An antibody Fv against uroporphyrin-III C-methyltransferase

This site on an alphaproteobacterial uroporphyrin-III C-methyltransferase sets a strand and a partly nonpolar helix among charged side chains of both signs. A binder has to cover the greasy surface while compensating the polar groups it takes out of water. The structures and outcomes here are computed, so each effect on binding is a plausible estimate rather than a measurement.

Target: MHSPISIGRVYEPSSPDDGLRVLVDRLWPRGLSKNEAAVDLWPKDITPSSELRKLYHSGSMSWDDFYKAYQRELNAADDALQAFEQTVSGRCLRLLTAAKNLERNHAVVLREVLLRRARG

Starting Fv: VH: QVQLVQSGAEVKKPGSSVKVSCKASGGTFKLFGISWVRQAPGQGLEWMGGIILSEGTTNYAQKFQGRVTITADESTSTAYMELSSLRSEDTAVYYCARRIRFIYVREPRHLGFFIIWGQGTTVTVSS VL: QSALTQPASVSASPGQSITISCTGTSSDIGRYNGVSWYQQHPGKAPKLLIFDVIKRYSGVSHRFSGSKSGNTASLTISGLQAEDEADYYCASAINENTQVFGTGTKVTVL

Co-folded model of the target and the binder:
Amino acid sequence: MHSPISIGRVYEPSSPDDGLRVLVDRLWPRGLSKNEAAVDLWPKDITPSSELRKLYHSGSMSWDDFYKAYQRELNAADDALQAFEQTVSGRCLRLLTAAKNLERNHAVVLREVLLRRARG
Amino acid sequence: QVQLVQSGAEVKKPGSSVKVSCKASGGTFKLFGISWVRQAPGQGLEWMGGIILSEGTTNYAQKFQGRVTITADESTSTAYMELSSLRSEDTAVYYCARRIRFIYVREPRHLGFFIIWGQGTTVTVSS
Amino acid sequence: QSALTQPASVSASPGQSITISCTGTSSDIGRYNGVSWYQQHPGKAPKLLIFDVIKRYSGVSHRFSGSKSGNTASLTISGLQAEDEADYYCASAINENTQVFGTGTKVTVL
């Protein structure tokens, strides 16, 4: 594994190999104290809007539509993403989410956006 | 580029209200945190409050609680600040600003800052 | 809610360095790294210089640097230039949704 950005569930135990542990959910995970979660950084202003999160969780929006919509939110948030990139500069990241599906969630979209921005 | 453009100067009588607008262009308005900051003549910056559109929440500085109302209209990408029961001491330039927040969780610290500012709106309260 | 304390004014000649202090109460700056710094020229809106104590915002000159020790954050301007003559404000995030500003410092370039 050579990606500087990994994705995991916030309920899973931390590992020394995680690097900086970044919670990318807008809401704090149910049933975890802040001490138990081992989260380093919570950049709420780059997480999906409450409206978008609700549309996807209600079933009103397909994965493909959610992917595109969140991508648009992030592309329009260049200032917040620049500040985030400066904040985490030079560190491996583990993006954490309460979402059960680790292949189709907002952390996947954010990771792809961050990697694309790093290439140029 | 995100830009914030505010409504024009206002002259008001004591006891009245003023509503200042702040229209965003660029970016995705529903992700914004918009704060209002005022500056009386010859004085420093004073945070009044803000709205976090992605969560639908507002927060006010204690000094202004009960007199200030901050709202937003997502369809026009515009935030509003209304200050009621105006007094001469409310004469100031009123700024809107986009606030970014991140949280360091383990040794808790809050990272909040004003990345983009509107041009300001002069409100003069005189009898 | 109490403002952060800054000196009212600081002056120096071109090419010199100055430092502006920003002192919080016992419960804020010493525990929190939410300090940001803003430059305001007369008649203009403030402009972000530094966030998270030390991080220069995009496009800000390397002549501006920030630091923190104990309850005091500091902004240093090295190689002072005429355009640096302005008012400077620190600000601290008290919690995720609220902010407080410093009292402001007028910088005069002699």
């Amino acid at each position: 594994m050579h990606s500087p950005i990994s994705i995991g569930r916030v309920y899973e135990p931390s590992s020394p190999d995680d690097g900086l542990r970044v919670l990318v959910d807008r809401l704090w995970p149910r049933g975890l104290s802040k001490n138990e979660a081992a989260v380093d950084l919570w950049p709420k202003d780059i997480t999906p809007s409450s409206e978008l999160r609700k549309l996807y969780h209600s079933g009103s929006m397909s994965w493909d539509d959610f992917y595109k919509a969140y991508q648009r939110e992030l592309n329009a948030a260049d200032d917040a993403l620049q500040a985030f990139e400066q904040t985490v500069s030079g560190r491996c990241l583990r993006l954490l989410t309460a979402a059960k599906n680790l292949e189709r969630n907002h952390a996947v979209v954010l990771r792809e956006v961050l990697l694309r921005r790093a290439r140029g | 580029q995100v830009q914030l453009v505010q409504s024009g100067a206002e002259v008001k009588k004591p006891g009245s209200s003023v509503k200042v607008s702040c229209k965003a262009s660029g970016g995705t308005f529903k992700l914004f945190g918009i704060s209002w900051v005022r500056q009386a003549p010859g004085q420093g910056l004073e945070w009044m409050g803000g709205i976090i559109l992605s969560e639908g929440t507002t927060n006010y500085a204690q000094k202004f609680q009960g007199r200030v109302t901050i709202t937003a209209d997502e369809s026009t990408s515009t935030a509003y600040m209304e200050l009621s029961s105006l007094r001469s001491e409310d004469t100031a330039v009123y700024y809107c600003a986009r606030r970014i927040r991140f949280i360091y969780v383990r040794e808790p610290r809050h990272l909040g800052f004003f990345i983009i500012w509107g041009q300001g709106t002069t409100v003069t309260v005189s009898s | 809610q109490s403002a952060l304390t800054q000196p009212a004014s600081v002056s120096a000649s071109p090419g010199q360095s100055i430092t502006i202090s920003c002192t919080g109460t016992s419960s804020d700056i010493g525990r929190y790294n939410g300090v940001s710094w803003y430059q305001q020229h007369p008649g203009k809106a403030p402009k972000l210089l530094i966030f998270d104590v030390i991080k220069r915002y995009s496009g800000v000159s390397h002549r501006f640097s920030g630091s923190k020790s104990g309850n005091t954050a500091s902004l240093t301007i090295s190689g002072l230039q005429a355009e640096d003559e302005a008012d400077y404000y620190c600000a601290s995030a008290i919690n995720e949704n609220t902010q407080v500003f410093g009292t402001g410092t007028k910088v005069t370039v002699l």

Binder residues carry VH or VL and are numbered sequentially along each chain; unprefixed residues are the target's. Each round edits the incumbent, the best design so far.

Round 1 tries VH R101M/F102Y in CDR-H3. VH Arg101 pairs with Asp45, close to the like charges of Arg26 and Lys44, while VH Phe102 lies against Pro43, Ala83 and Phe84. The result is a large predicted loss. Methionine keeps the backbone hydrogen bond to Asp45 without the salt bridge, and tyrosine trades Ala83 packing for hydrogen bonds to the helix backbone. Either the missing charge or a hydroxyl in a nonpolar patch could be responsible.

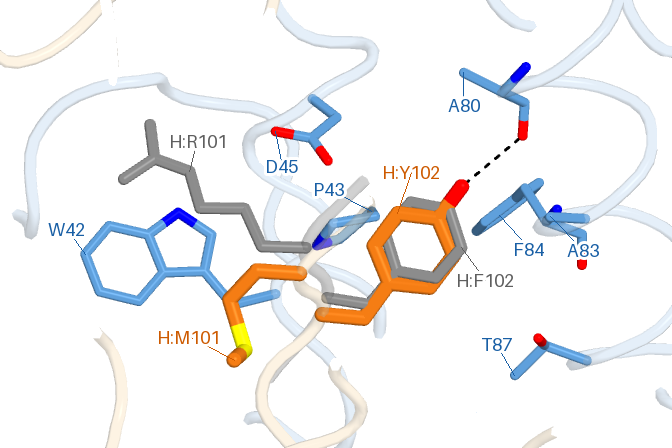
VH R101M/F102Y near Pro43, Asp45 and Phe84, with old side chains gray, new ones orange and target residues blue. Throughout, dashed lines are the polar contacts of just the one model drawn; the discussion ignores those that don't recur across predictions.

Round 2, VH I100D/R101N, replaces the same arginine and the isoleucine resting on Ala80. The predicted loss is large. No reliable pose emerges, so I can only suspect that a carboxylate sits badly near Asp45 and Asp79.

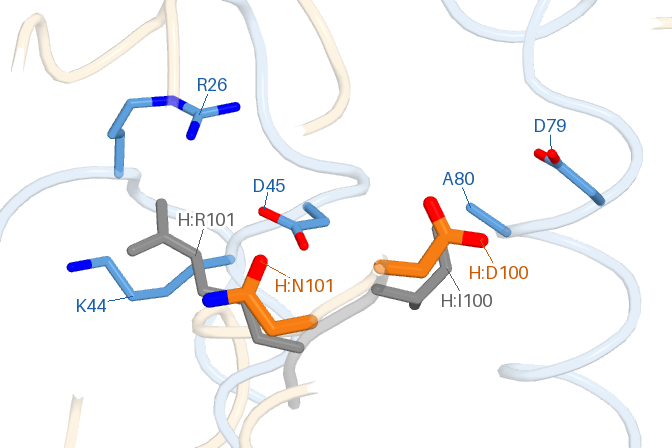
VH I100D/R101N laid onto the incumbent's pose, near Asp45, Asp79 and Ala80.

Round 3 combines VH L31I, where the CDR-H1 leucine touches Ser49 and Glu73, with VL F51L, where a framework ring covers Ala83 and Gln86. Predicted binding is essentially unchanged, and neither edit is kept. Isoleucine meets Glu73 and Ala77, while the new leucine only grazes Thr87. Fresh contacts elsewhere may offset the lost packing.

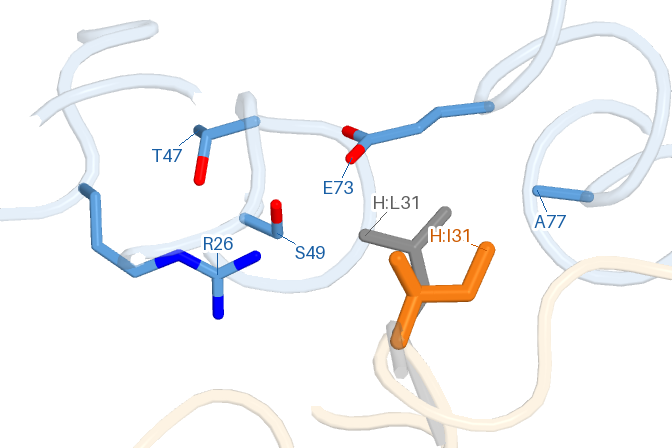
VH L31I beside Ser49, Glu73 and Ala77.

In round 4, VH R101K/R106I changes two CDR-H3 arginines, the first paired with Asp45, the second with Asp40 while also contacting Ala38. A large predicted loss follows, and the Fv cannot be placed with confidence. Since lysine preserves the charge, removing the partner of Asp40 seems the likelier cause.

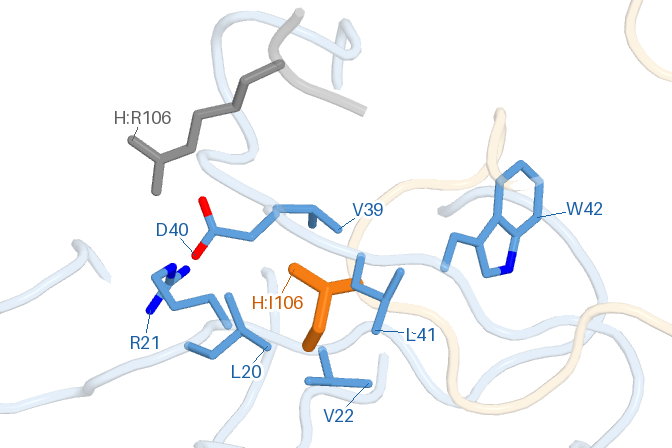
VH R106I laid onto the incumbent's pose, near Arg21, Val39 and Asp40.

Round 5 makes VH S54I/R106H, altering that Asp40 partner and a CDR-H2 serine that hydrogen-bonds to Arg26 and Ser50. This gives a large predicted loss. Isoleucine leans on Arg26 and Ser49 without those bonds, and histidine reaches the Val39 backbone but forms no salt bridge. Both positions surrender polar interactions, so either could account for it.

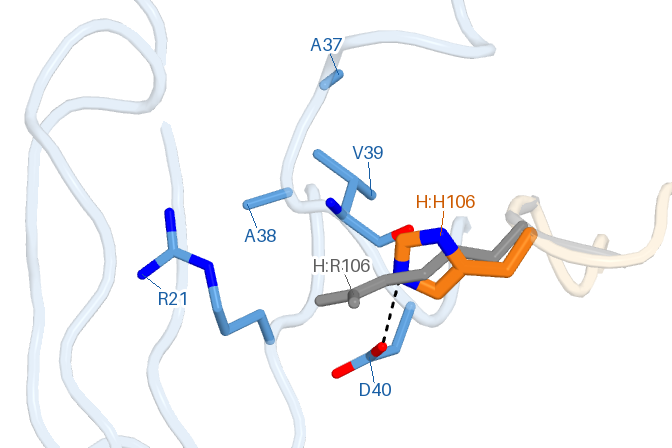
VH R106H near Ala38, Val39 and Asp40.

Round 6 pairs VH L111Y, at a CDR-H3 position with no steady target contact, with VL S58I, at a CDR-L2 serine that brushes Gln82 and Gln86. The outcome is a large predicted loss. Isoleucine settles against Gln82 and tyrosine finds no partner, while CDR-H2 loses bonds to Arg26 and Ser50. The local contacts do not explain so big an effect.

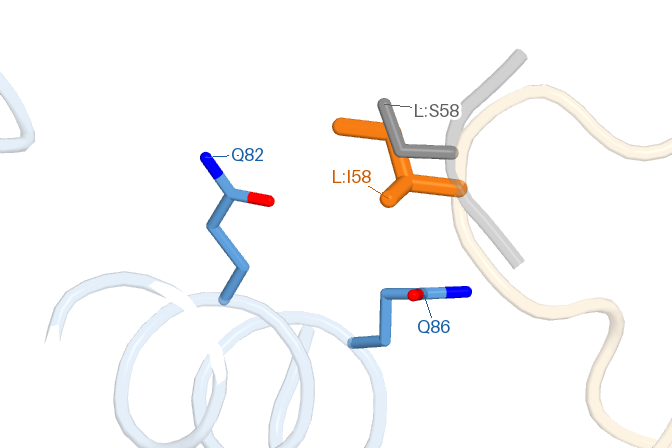
VL S58I beside Gln82 and Gln86.

Round 7, VH R101P/F102L, changes the residues holding Asp45 and the patch of Pro43, Ala83 and Phe84. It brings a large predicted loss, with no trustworthy pose. Proline removes a backbone NH and may distort the loop, and leucine may underfill the patch.

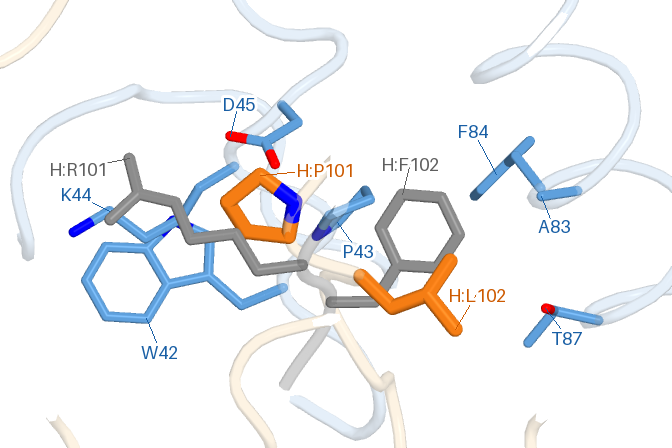
VH R101P/F102L laid onto the incumbent's pose, near Pro43, Asp45 and Phe84.

Round 8 joins VH T28Y, at a CDR-H1 threonine touching Glu73, to VL F51E, at the ring over Ala83 and Gln86. Together they produce a large predicted loss. Tyrosine adds contact with Ala76, and glutamate hydrogen-bonds to Thr87. My guess is that those additions cannot pay for putting a charge where a ring covered the helix.

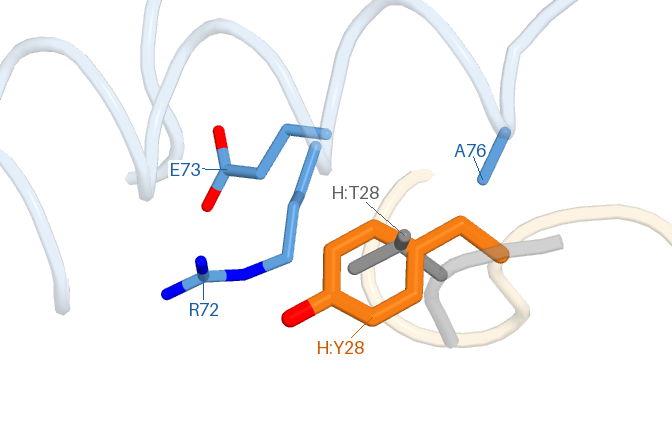
VH T28Y near Arg72, Glu73 and Ala76.

Round 9 applies VH L31K/S54E to the starting design. The leucine sits against Ser49 and Glu73, and the serine bonds to Arg26 and Ser50. This is a predicted gain, and both edits enter the incumbent. VH Lys31 forms a salt bridge with Glu73 and hydrogen-bonds to the backbone of Asp45 and Thr47. VH Glu54 bonds to Ser50 and takes over the Arg26 salt bridge from VH Glu55. Complementary charges plausibly suit this polar corner, although the lysine also lies near Arg26 and neither edit can be credited alone.

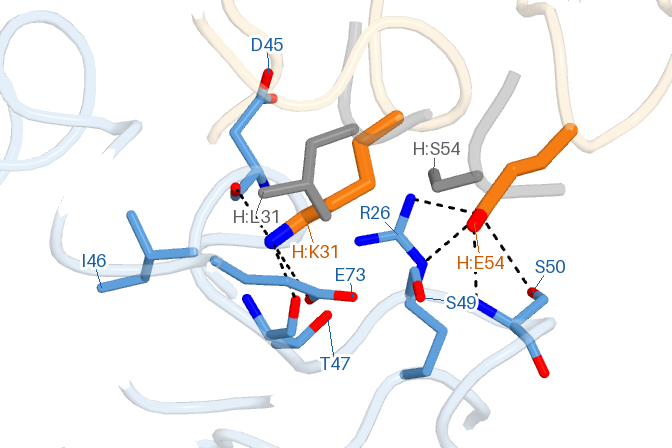
VH L31K/S54E among Arg26, Thr47, Ser50 and Glu73.

Round 10 tests VH R101K/I103E. The arginine now touches Lys44 and holds Asp45 through a backbone hydrogen bond, while the isoleucine lies on Trp42 and pairs with its backbone. The prediction stays level, so the incumbent stands. Both backbone bonds survive, probably because they depend little on these side chains. Glutamate gains a salt bridge to Lys34, but VL Glu96 loses its own to Lys44.

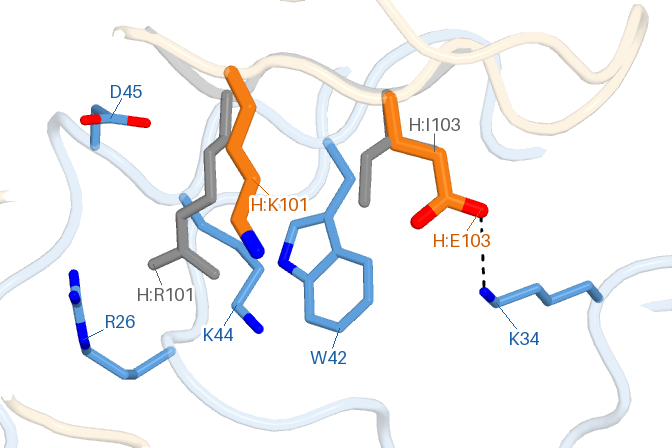
VH R101K/I103E near Lys34, Trp42, Lys44 and Asp45.

Round 11 makes VH R106E, at the arginine on Ala38 and Asp40, and VL F51L, at the ring on Ala83 and Gln86. A predicted loss results. Glutamate now faces the like charge of Asp40, and leucine retains only Ala83. Because VL F51L was part of a neutral pair in round 3, charge reversal is the stronger suspect.

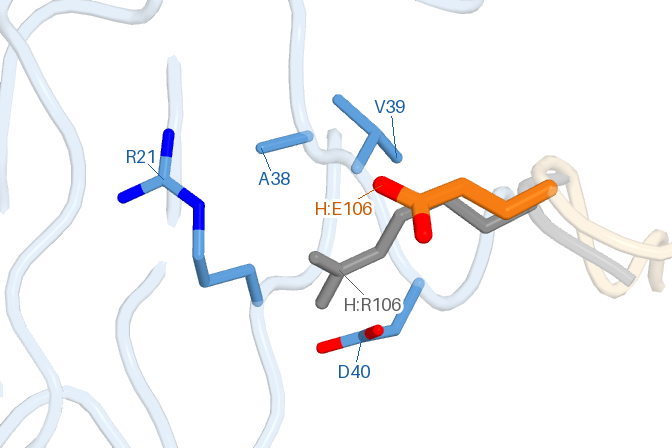
VH R106E near Arg21, Ala38 and Asp40.

In round 12, VH T28I/I103E replaces a threonine that now just skims Glu73 and the isoleucine on Trp42. There is no appreciable predicted change, and the edits are dropped. VH Ile28 rests on Glu73 and VH Glu103 again pairs with Lys34, while VH Glu55 lets go of Lys44. One salt bridge may simply be traded for another.

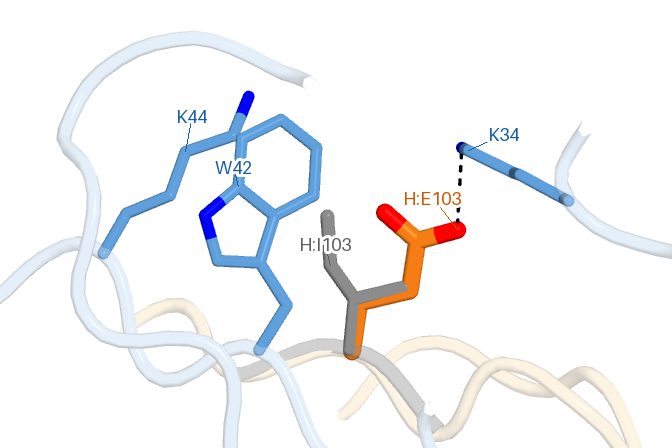
VH I103E beside Lys34, Trp42 and Lys44.

Round 13 brings VH Y104F/F113L to CDR-H3, where the tyrosine contacts Leu41 and the phenylalanine Ala83. The pair yields a predicted gain and is carried forward. VH Phe104 spans Leu41 and Thr87, while VH Leu113 hardly reaches Ala83. VH Ile100, VH Ile103 and VL Phe51 each pick up packing. Shedding a hydroxyl and some bulk may let the loop seat more closely, though the two contributions cannot be separated.

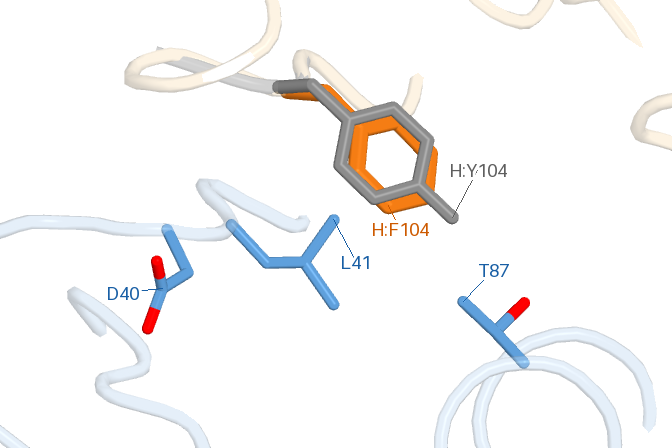
VH Y104F near Asp40, Leu41 and Thr87.

Round 14, VH F104S/I115M, changes that ring on Leu41 and Thr87 along with a CDR-H3 isoleucine against Asp79. Here the predicted loss is large. Methionine still meets Asp79, but serine makes only glancing contact with Asp40 and Leu41, which points to lost nonpolar cover.

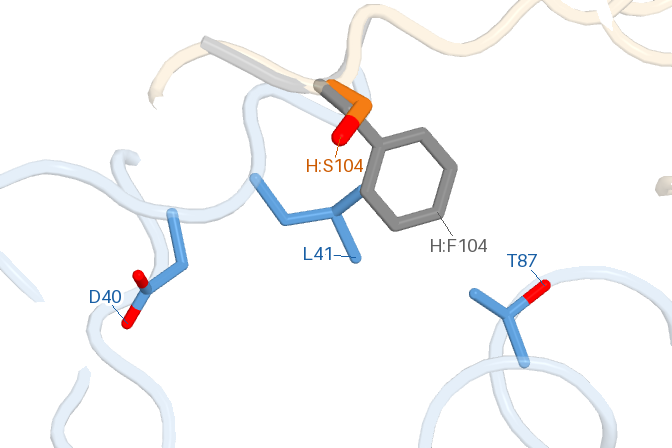
VH F104S near Asp40, Leu41 and Thr87.

Round 15 changes the same ring by VH F104I and adds VL F51M, where phenylalanine now covers Ala83, Gln86 and Thr87. Predicted binding holds about steady, and the incumbent remains. Methionine keeps Ala83 and Gln86, and VH Arg101 regains its Asp45 salt bridge. Isoleucine touches the target as lightly as serine did, so its direct contacts do not explain the difference; its hydrophobic bulk may help support the loop.

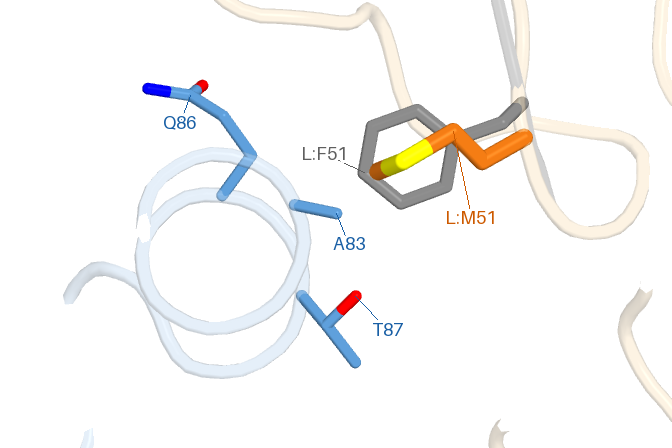
VL F51M beside Ala83, Gln86 and Thr87.

Round 16 tries VH K31V/R101V. The lysine engages Glu73, Ser49, Arg26 and the Thr47 backbone, and the arginine has its backbone bond to Asp45. Neither a gain nor a loss is predicted, and the edits are not kept. VH Val31 stays against Arg26 and Ser49, and VH Val101 preserves the backbone bond. Relief of repulsion near Arg26 and Lys44 may balance the lost polar contacts.

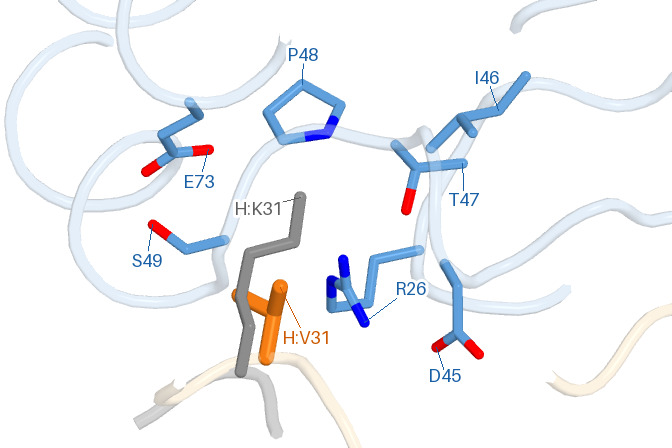
VH K31V near Arg26, Thr47, Ser49 and Glu73.

The best design is therefore that of round 13, carrying VH L31K/S54E/Y104F/F113L with VL unchanged. It represents a large predicted gain over the start, with a confidently modelled interface.

Final Fv: VH: QVQLVQSGAEVKKPGSSVKVSCKASGGTFKKFGISWVRQAPGQGLEWMGGIILEEGTTNYAQKFQGRVTITADESTSTAYMELSSLRSEDTAVYYCARRIRFIFVREPRHLGLFIIWGQGTTVTVSS VL: QSALTQPASVSASPGQSITISCTGTSSDIGRYNGVSWYQQHPGKAPKLLIFDVIKRYSGVSHRFSGSKSGNTASLTISGLQAEDEADYYCASAINENTQVFGTGTKVTVL

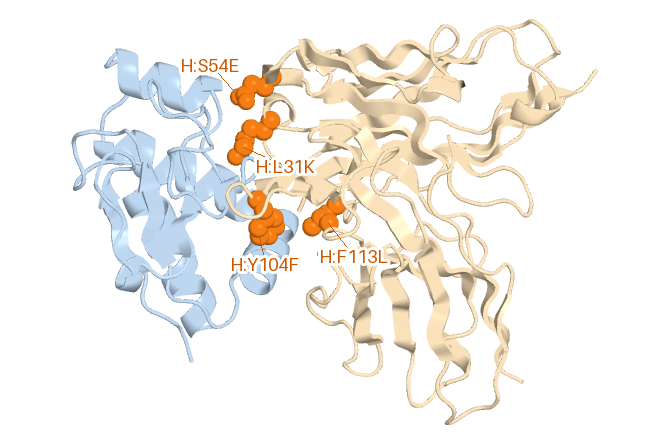
The final complex, with the target pale blue, the binder pale orange and side chains that differ from the start as orange spheres.

The predictions favor a CDR-H3 that pairs its backbone with the target from Val39 to Trp42 and lays nonpolar side chains alongside. VH Phe102 covers Pro43, Ala83 and Phe84, VH Ile100 covers Ala80, and VH Val105 meets Trp28. VH position 104 and VL position 51 appear to want hydrophobic bulk, though not necessarily a ring. Around this center the predictions favor matched charges: VH Glu54 at Arg26, VH Arg106 at Asp40, VH Arg98 at Asp79, and VH Glu55 and VL Glu96 at Lys44. VH Lys31 suits Glu73 but seems replaceable, as do the side chains at VH positions 101 and 103 in the improved designs.

Since every edit came paired, the cautions are inferences. The predictions argue against replacing VH Arg106 or VH Phe102, placing an acid at VH position 100 or VL position 51, and shrinking VH position 104 to a small polar residue.